Scientist: How does an antibody grip a largely helical surface where greasy side chains sit among charged ones? It has to cover the former without stranding the latter away from water. Our target is an NmrA-like domain-containing protein from seed plants.

Its sequence is: MEKSKVLVVGGTGFVGRRIVVASLALGYPTFVLMRPEISLDVDKVQALLSFKAQGARLVEASLDDRARLVAAVRQVDVVVSALSGTHHRSQTVLLQHKLVEAIKEAGNIKELLMLLIFLSVAPVADPSELLR

The starting antibody Fv is: VH: EVQLVQSGAEVKKPGASVKVSCKASGYTFTNYGIHWVRQAPGQGLEWIGYINPKKGKTTYARKFQGRVTMTADTSTSTVYMELSSLRSEDTAVYYCARLDLTDDKLSWYWGQGTLVTVSS VL: DVQVTQSPSSLSASVGDRVTITCRSSQSLYQKFGANFLSWYLHKPGKAPQLLIYEVSNRASGVPDRFSGSGSGTDFTLTISSLQPEDFATYYCQQLSYLPWTFGQGTKVEIK

Here is the predicted structure of the unmutated complex.
Amino acid sequence: MEKSKVLVVGGTGFVGRRIVVASLALGYPTFVLMRPEISLDVDKVQALLSFKAQGARLVEASLDDRARLVAAVRQVDVVVSALSGTHHRSQTVLLQHKLVEAIKEAGNIKELLMLLIFLSVAPVADPSELLR
Amino acid sequence: EVQLVQSGAEVKKPGASVKVSCKASGYTFTNYGIHWVRQAPGQGLEWIGYINPKKGKTTYARKFQGRVTMTADTSTSTVYMELSSLRSEDTAVYYCARLDLTDDKLSWYWGQGTLVTVSS
Amino acid sequence: DVQVTQSPSSLSASVGDRVTITCRSSQSLYQKFGANFLSWYLHKPGKAPQLLIYEVSNRASGVPDRFSGSGSGTDFTLTISSLQPEDFATYYCQQLSYLPWTFGQGTKVEIK
Repeated sequence: MEKSKVLVVGGTGFVGRRIVVASLALGYPTFVLMRPEISLDVDKVQALLSFKAQGARLVEASLDDRARLVAAVRQVDVVVSALSGTHHRSQTVLLQHKLVEAIKEAGNIKELLMLLIFLSVAPVADPSELLR
Repeated sequence: EVQLVQSGAEVKKPGASVKVSCKASGYTFTNYGIHWVRQAPGQGLEWIGYINPKKGKTTYARKFQGRVTMTADTSTSTVYMELSSLRSEDTAVYYCARLDLTDDKLSWYWGQGTLVTVSS
Repeated sequence: DVQVTQSPSSLSASVGDRVTITCRSSQSLYQKFGANFLSWYLHKPGKAPQLLIYEVSNRASGVPDRFSGSGSGTDFTLTISSLQPEDFATYYCQQLSYLPWTFGQGTKVEIK
């Protein structure tokens, strides 16, 4: 009947923007989490404007503001996390943890898709070093 | 509530500089960029540039490159726009503005405007 | 830079008139994600600009139905179907498809 409402976290990143566009193209009601820090970068604001023009709904919430994050999560059925942290993996893991805790508190999410963007396809001597 | 309060009117001679301030309140200052726009008498609105107050990163319209400097003071939640080598054409009302994305519709919080008059 | 040019620069009209204002950009505002990112503002002396239309045709919250926007690519139109006394003001288009974001020169709508 109605398509699931999708919240994309990290939607201005390379992978995240493709997910936002794909979600909209498939006709899903698509919400993009706009962290306040994104508004500091005019190029990222430009990306958010493009998503909004394509029918996405922007939802402002800091990952550090539990109450606002829970409220954003409660508006949707599915959460896709495309947070990236190639230089600051420990901070990215902490942000992912904050998102998971908000999803648990909200209690309404049917699916969580957590993209492991930091697992690149770059060659390594021991592939097990990419697994955590 | 979000407020942007600008400094008062200025009268300057050609060749001088002017520095307009914009004090922000009602939000986390370092989370949002501040844009500057001007309107000359009988003319349209003209975007001057933008500053990221957290990092001090600026972007200026090409017309103003080399004449405009934007700075931010996080301790006072204030941004500044300085325009040098003033000409009579720089007579305008200068506005600071912050983008608002909270209503799912793009809008702006505007300062009250600062009249800068350049006359010989 | 992408320039936007409005037509006419001014017009005189009576209450109840249909008013049409055009905005033309120097290059297509159609971005790779399919957006024409063009807004319309109302501006009265001594007040901040007020958003009327965003993304070509969407009315901002609280904007009356008499305001409508249309267009694509390089040509955009704001229409006021029946001019009201409070509508005498200067109107601006703004493109947000490319940095720097640029405004039209304005269209002054005056009482006849």

Colleague: Every structure and every effect on binding that we discuss is computed, with nothing measured. Numbering runs sequentially along each chain, and binder residues are marked heavy or light.

Scientist: What happens with heavy G33A in CDR-H1 and heavy K54G in CDR-H2?

Colleague: Predicted binding is about the same, so the start remains our reference, the best design so far. One loop gains a methyl group and the other loses a positive charge, but neither design docks reliably enough to assign contacts.

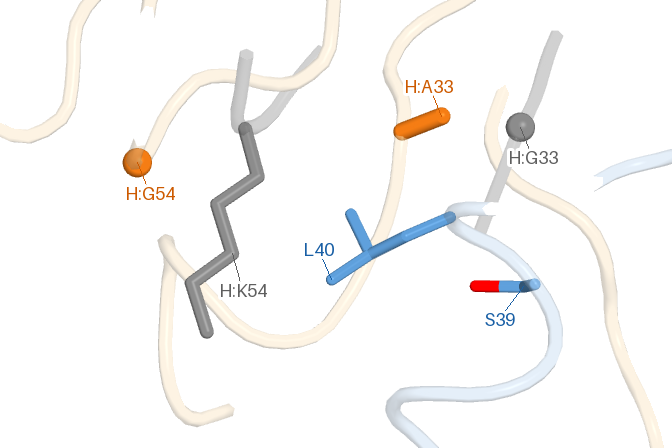
Heavy G33A and K54G near target S39 and L40, with old side chains gray, new ones orange and target residues blue. Only one of the repeated predictions is pictured each time, with dashes for its possible hydrogen bonds; the text counts only contacts that most of the models share.

Scientist: And light Y54Q in the framework, with light S97D in CDR-L3?

Colleague: That mutant scores below the reference. It trades a ring for an amide and adds an acid. With the binding position uncertain, I cannot trace the loss to either.

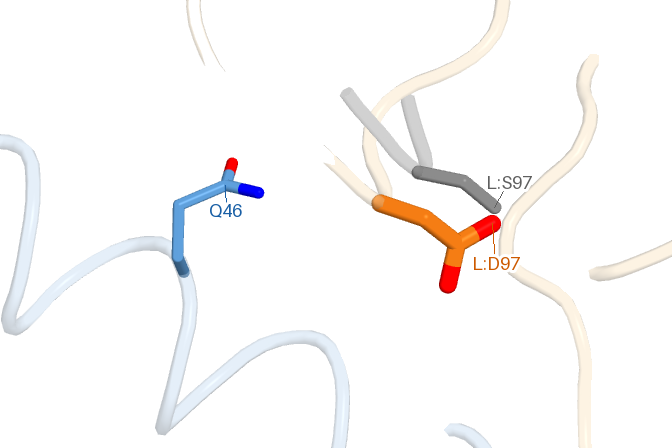
Light S97D beside target Q46.

Scientist: What about heavy G33Y with light W101N in CDR-L3?

Colleague: The predicted effect is negative. One loop gains an aromatic ring while another loses one, and there is no dependable complex to show which matters.

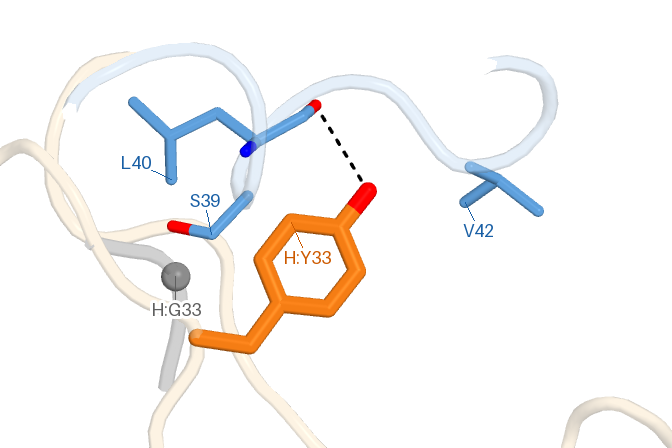
Heavy G33Y with target S39, L40 and V42.

Scientist: Suppose we combine heavy D104V in CDR-H3, light Q31T in CDR-L1 and light Y54M.

Colleague: The set is predicted to be harmless, though no help, and is not kept. Removing an acid and changing two other side chains still leaves the docking unresolved.

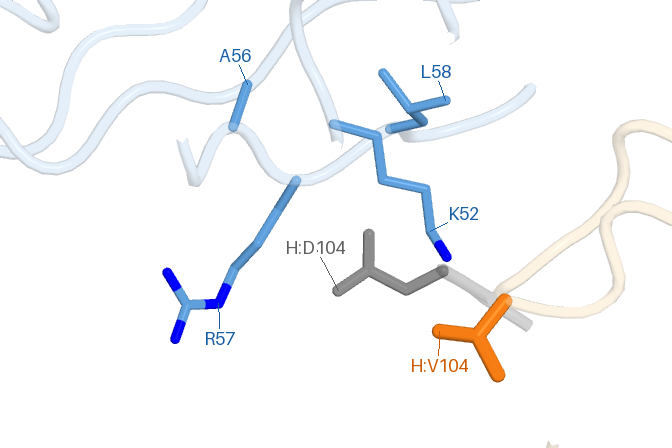
Heavy D104V near target K52, A56, R57 and L58.

Scientist: How do heavy L106Q and light Y98G fare, one in each CDR3?

Colleague: Predicted binding is weaker. Both remove nonpolar surface, and glycine can loosen a loop, but that is only a possible explanation without trustworthy contacts.

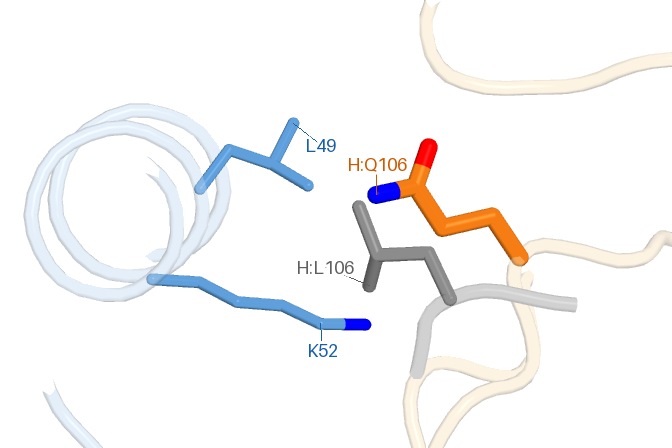
Heavy L106Q beside target L49 and K52.

Scientist: What of light F37W in CDR-L1, together with light W101L?

Colleague: The pair is expected to reduce affinity. It shifts bulk from one light-chain loop to another, and the antibody's placement stays too doubtful to explain the result.

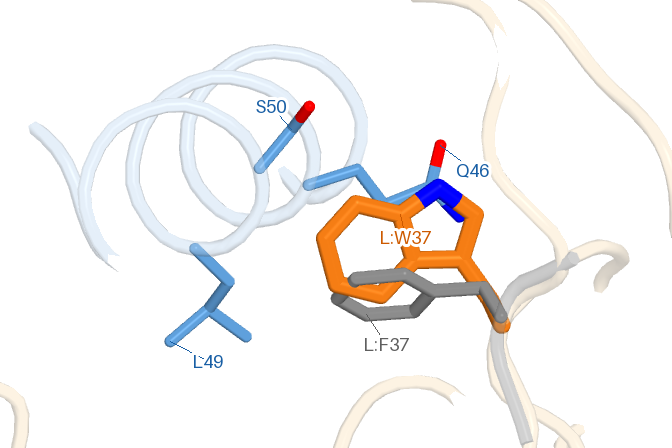
Light F37W near target Q46, L49 and S50, with the old binder laid onto the new pose.

Scientist: And heavy G33A paired with heavy L106I?

Colleague: This scores below the reference. Isoleucine branches closer to the backbone than leucine, which might suit CDR-H3 less well. But the edit is not isolated, and no reliable contacts support that idea.

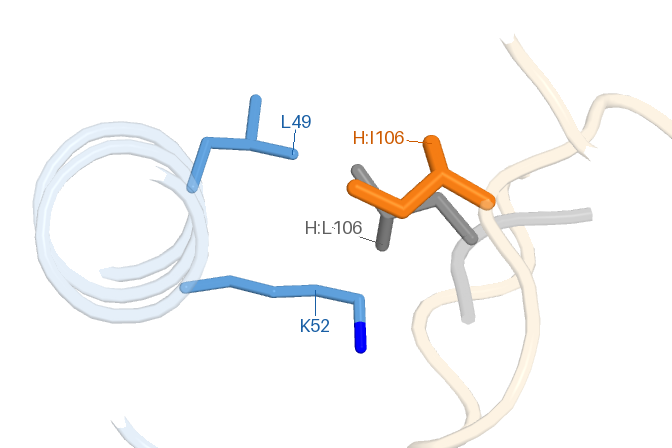
Heavy L106I with target L49 and K52.

Scientist: What comes of heavy N31R in CDR-H1, heavy K105Y in CDR-H3 and light F37W?

Colleague: Together they are predicted to be harmful. All three add bulk without settling the docking. Both mutants containing light F37W fall behind, though other edits accompany it each time.

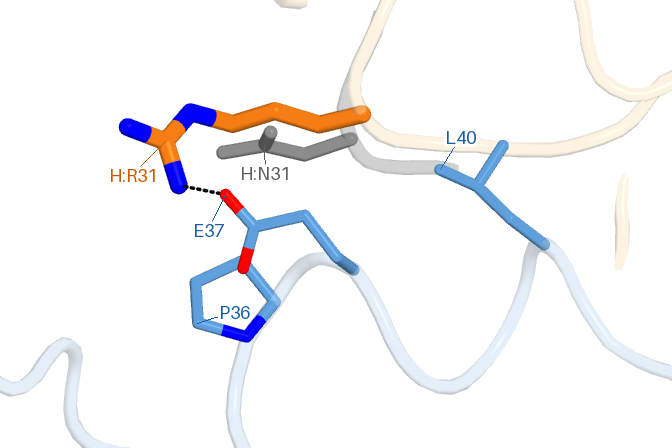
Heavy N31R near target P36, E37 and L40.

Scientist: How about heavy T30L, heavy G33H and light F33D, all in the CDR1 loops?

Colleague: Predicted binding is essentially unchanged, and the start stays the reference. The chemistry differs considerably, but with neither design firmly placed, a tie says little about what these positions prefer.

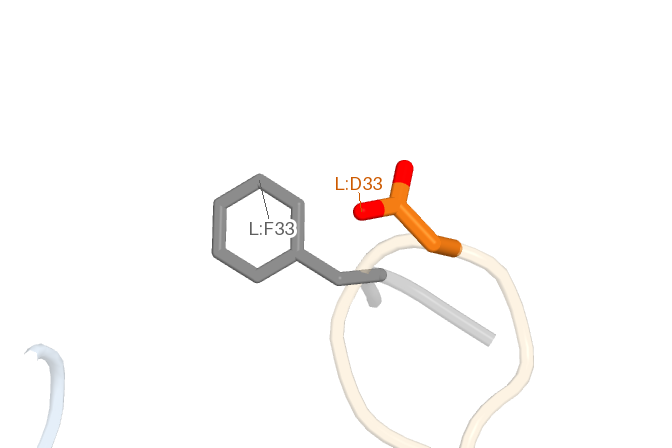
Light F33D, with the old binder laid onto the new pose and no target residue close enough to draw.

Scientist: What do light L96Y and light S97Y do in CDR-L3?

Colleague: Predicted binding is stronger, and this mutant becomes the reference. There is now a credible complex, with both tyrosines resting against target L49 and light Y97 making a backbone hydrogen bond to target Q46.

Broad rings are well suited to covering an exposed leucine, so they may anchor the loop on this helix. The credit belongs to the pair, and the backbone bond does not itself require tyrosine.

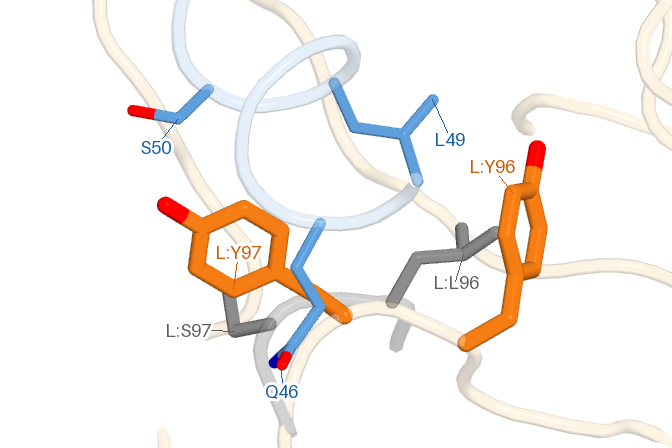
Light L96Y and S97Y with target Q46, L49 and S50.

Scientist: From there, what about heavy D103R, heavy D104Y and light L99V?

Colleague: The predicted effect is negative. In the reference, heavy D103 sits near the like charge of target E60, heavy D104 lies against target K52, and light L99 covers target V42 and Q46. The mutant no longer docks convincingly.

Arginine looks like a remedy for the repulsion. However, the target also presents K52 and R57 here, so losing two acids may cost more than it gains. The shorter valine could also sacrifice packing.

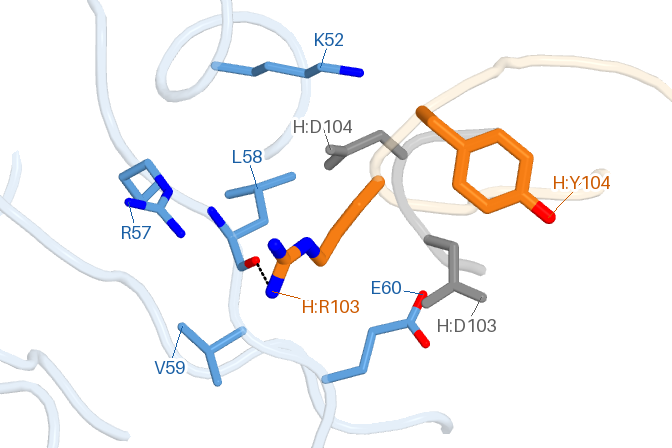
Heavy D103R and D104Y near target K52, R57, L58 and E60.

Scientist: And heavy W108I in CDR-H3, with light F37L?

Colleague: Predicted binding is far weaker. Light F37 lies against target L49 and A53 in the reference, whereas heavy W108 has no consistent target contact. After the edits, the placement becomes unreliable. The tryptophan might support the antibody's own structure, but this mutant cannot separate that from the loss of the phenyl ring.

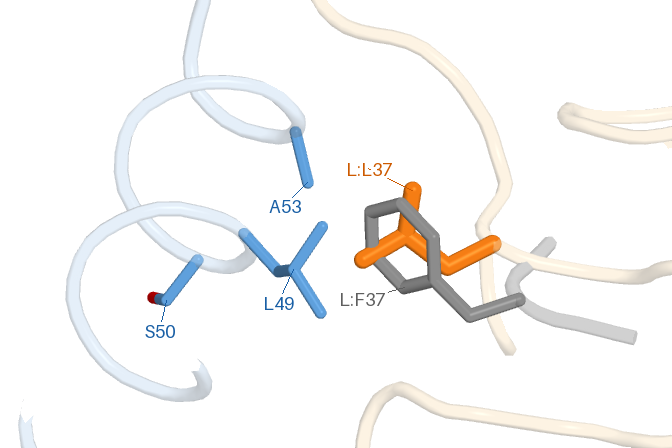
Light F37L beside target L49, S50 and A53.

Scientist: What follows from heavy Y32K, light Y30L and light N58K?

Colleague: They are expected to enhance affinity greatly, and all three enter the reference. In CDR-H1, heavy Y32 rests on target S39, while its lysine replacement forms a salt bridge with target E60. A long, positive side chain suits that acid on the strand.

Light position 30 in CDR-L1 has no lasting contact either way, and light K58 in CDR-L2 only grazes target A53. The bridge is thus the likeliest contributor, but the interface also shifts. Heavy T30 and N52 gain hydrogen bonds to target S39, and heavy Y50 meets target V45. Meanwhile, heavy P53 leaves target L40 and light W101 leaves target V42.

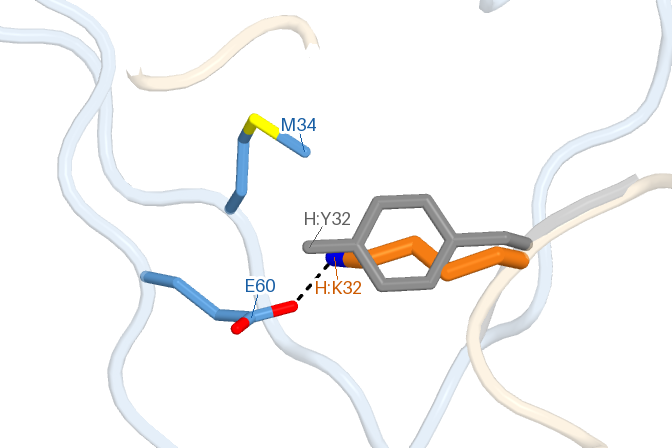
Heavy Y32K near target M34 and E60, with the old binder laid onto the new pose.

Scientist: What about heavy N31G, K32Y and N52F together?

Colleague: That mutant scores far below the reference. The restored tyrosine touches target M34 and hydrogen-bonds to target E60, but cannot pair with its charge. Heavy N31 sits against target P36, which glycine merely brushes. In CDR-H2, phenylalanine lies along target I38, S39 and L40 but forfeits the hydrogen bonds from heavy N52 to target S39 and D41. Heavy T30 and K54 also let go of target S39.

I infer that ring packing compensates poorly for these polar contacts, although each edit's share is unknown.

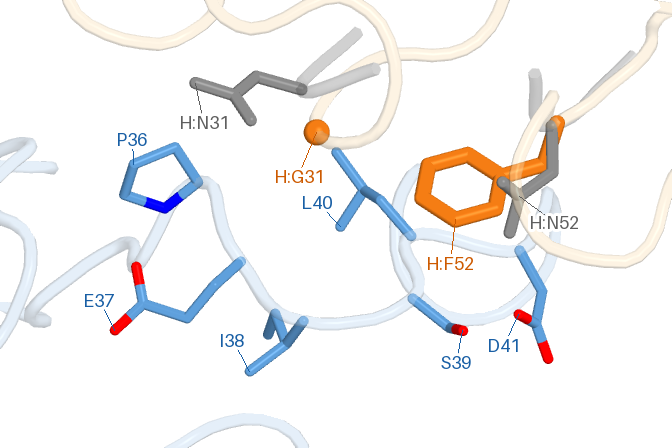
Heavy N52F and N31G along target P36 through D41.

Scientist: How does heavy Y50N in CDR-H2 do alongside light F37L?

Colleague: The pair is predicted to be helpful and is carried forward. Heavy Y50 hydrogen-bonds to the backbone of target L40 and touches target D41, V42 and V45. Asparagine instead sits against target V42 and bonds to its backbone. Light L37 keeps the phenylalanine's contact with target S50 but gives up L49 and A53.

Smaller side chains may let the neighbours settle closer. Heavy G33 gains a backbone-to-backbone hydrogen bond with target S39, heavy H35 meets target V42, and heavy P53 returns to target L40, although heavy T30, N52 and K54 lose interactions with target S39. Light F37L also occurs in the much poorer mutant with heavy W108I, so an edit should not be judged from one combination.

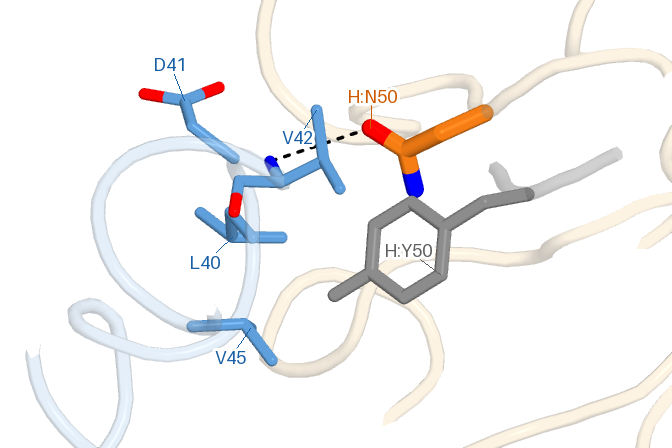
Heavy Y50N with target L40, D41, V42 and V45.

Scientist: And light A35F in CDR-L1 with light E55F in CDR-L2?

Colleague: Predicted binding is weaker, so neither is kept. Light A35 touches target A53 and Q54, and phenylalanine adds S50. Light E55 touches target A53, and its replacement adds L49 and K52.

The heavy chain shifts too. Its L99, L101 and T102 gain contacts, but heavy H35 loses its packing on target V42, heavy N50 loses its bond to that backbone, and heavy D103 stops resting on target R57. The rings may gain local contact at the expense of the overall fit.

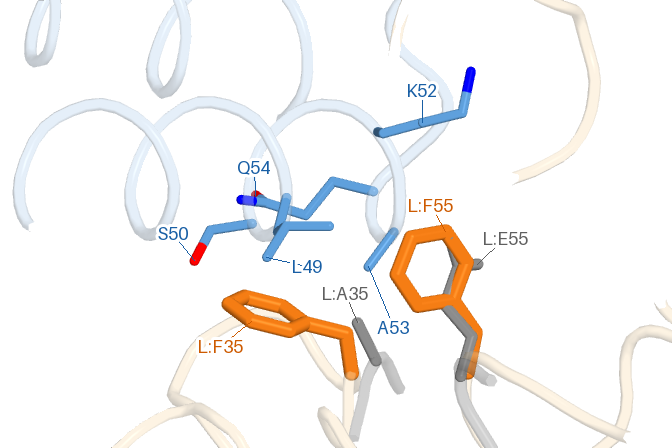
Light A35F and E55F near target L49, S50, K52, A53 and Q54.

Scientist: Which design comes out best overall?

Colleague: The one carrying heavy Y32K and Y50N with light Y30L, F37L, N58K, L96Y and S97Y. Its predicted binding is far stronger than the start's, and its interface is modelled with confidence.

Its sequence is: VH: EVQLVQSGAEVKKPGASVKVSCKASGYTFTNKGIHWVRQAPGQGLEWIGNINPKKGKTTYARKFQGRVTMTADTSTSTVYMELSSLRSEDTAVYYCARLDLTDDKLSWYWGQGTLVTVSS VL: DVQVTQSPSSLSASVGDRVTITCRSSQSLLQKFGANLLSWYLHKPGKAPQLLIYEVSKRASGVPDRFSGSGSGTDFTLTISSLQPEDFATYYCQQYYYLPWTFGQGTKVEIK

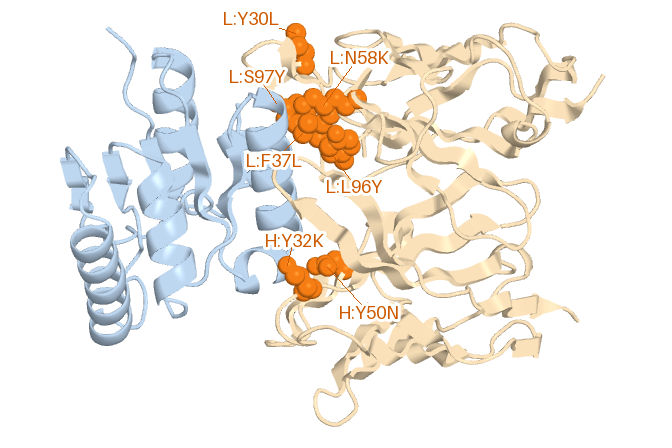
The whole final complex, with the target pale blue, the binder pale orange and side chains that differ from the start as orange spheres.

Scientist: So what does this target want from a binder?

Colleague: The predictions favor nonpolar cover for target L49, supplied by light Y96 and W101 and heavy L101 and L106. Nearby, the backbone of light Y97 bonds to target Q46. Target V42 is another focus, surrounded by light L99 and W101, heavy H35 and T59, and a compact hydrogen-bonding residue at heavy 50.

Around that core, they favor complementary charges: heavy K32 for target E60, heavy D103 for target R57, and heavy K57 for target D43. Heavy G33 offers its backbone to target S39, and heavy N52 hydrogen-bonds to target D41.

They disfavor aromatic replacements at heavy 32 and 52, paired rings at light 35 and 55, and combinations that remove the acids at heavy 103 and 104 or the tryptophan at heavy 108. Those cautions come from grouped edits, but they suggest that extra bulk is worthwhile only where it preserves the surrounding fit.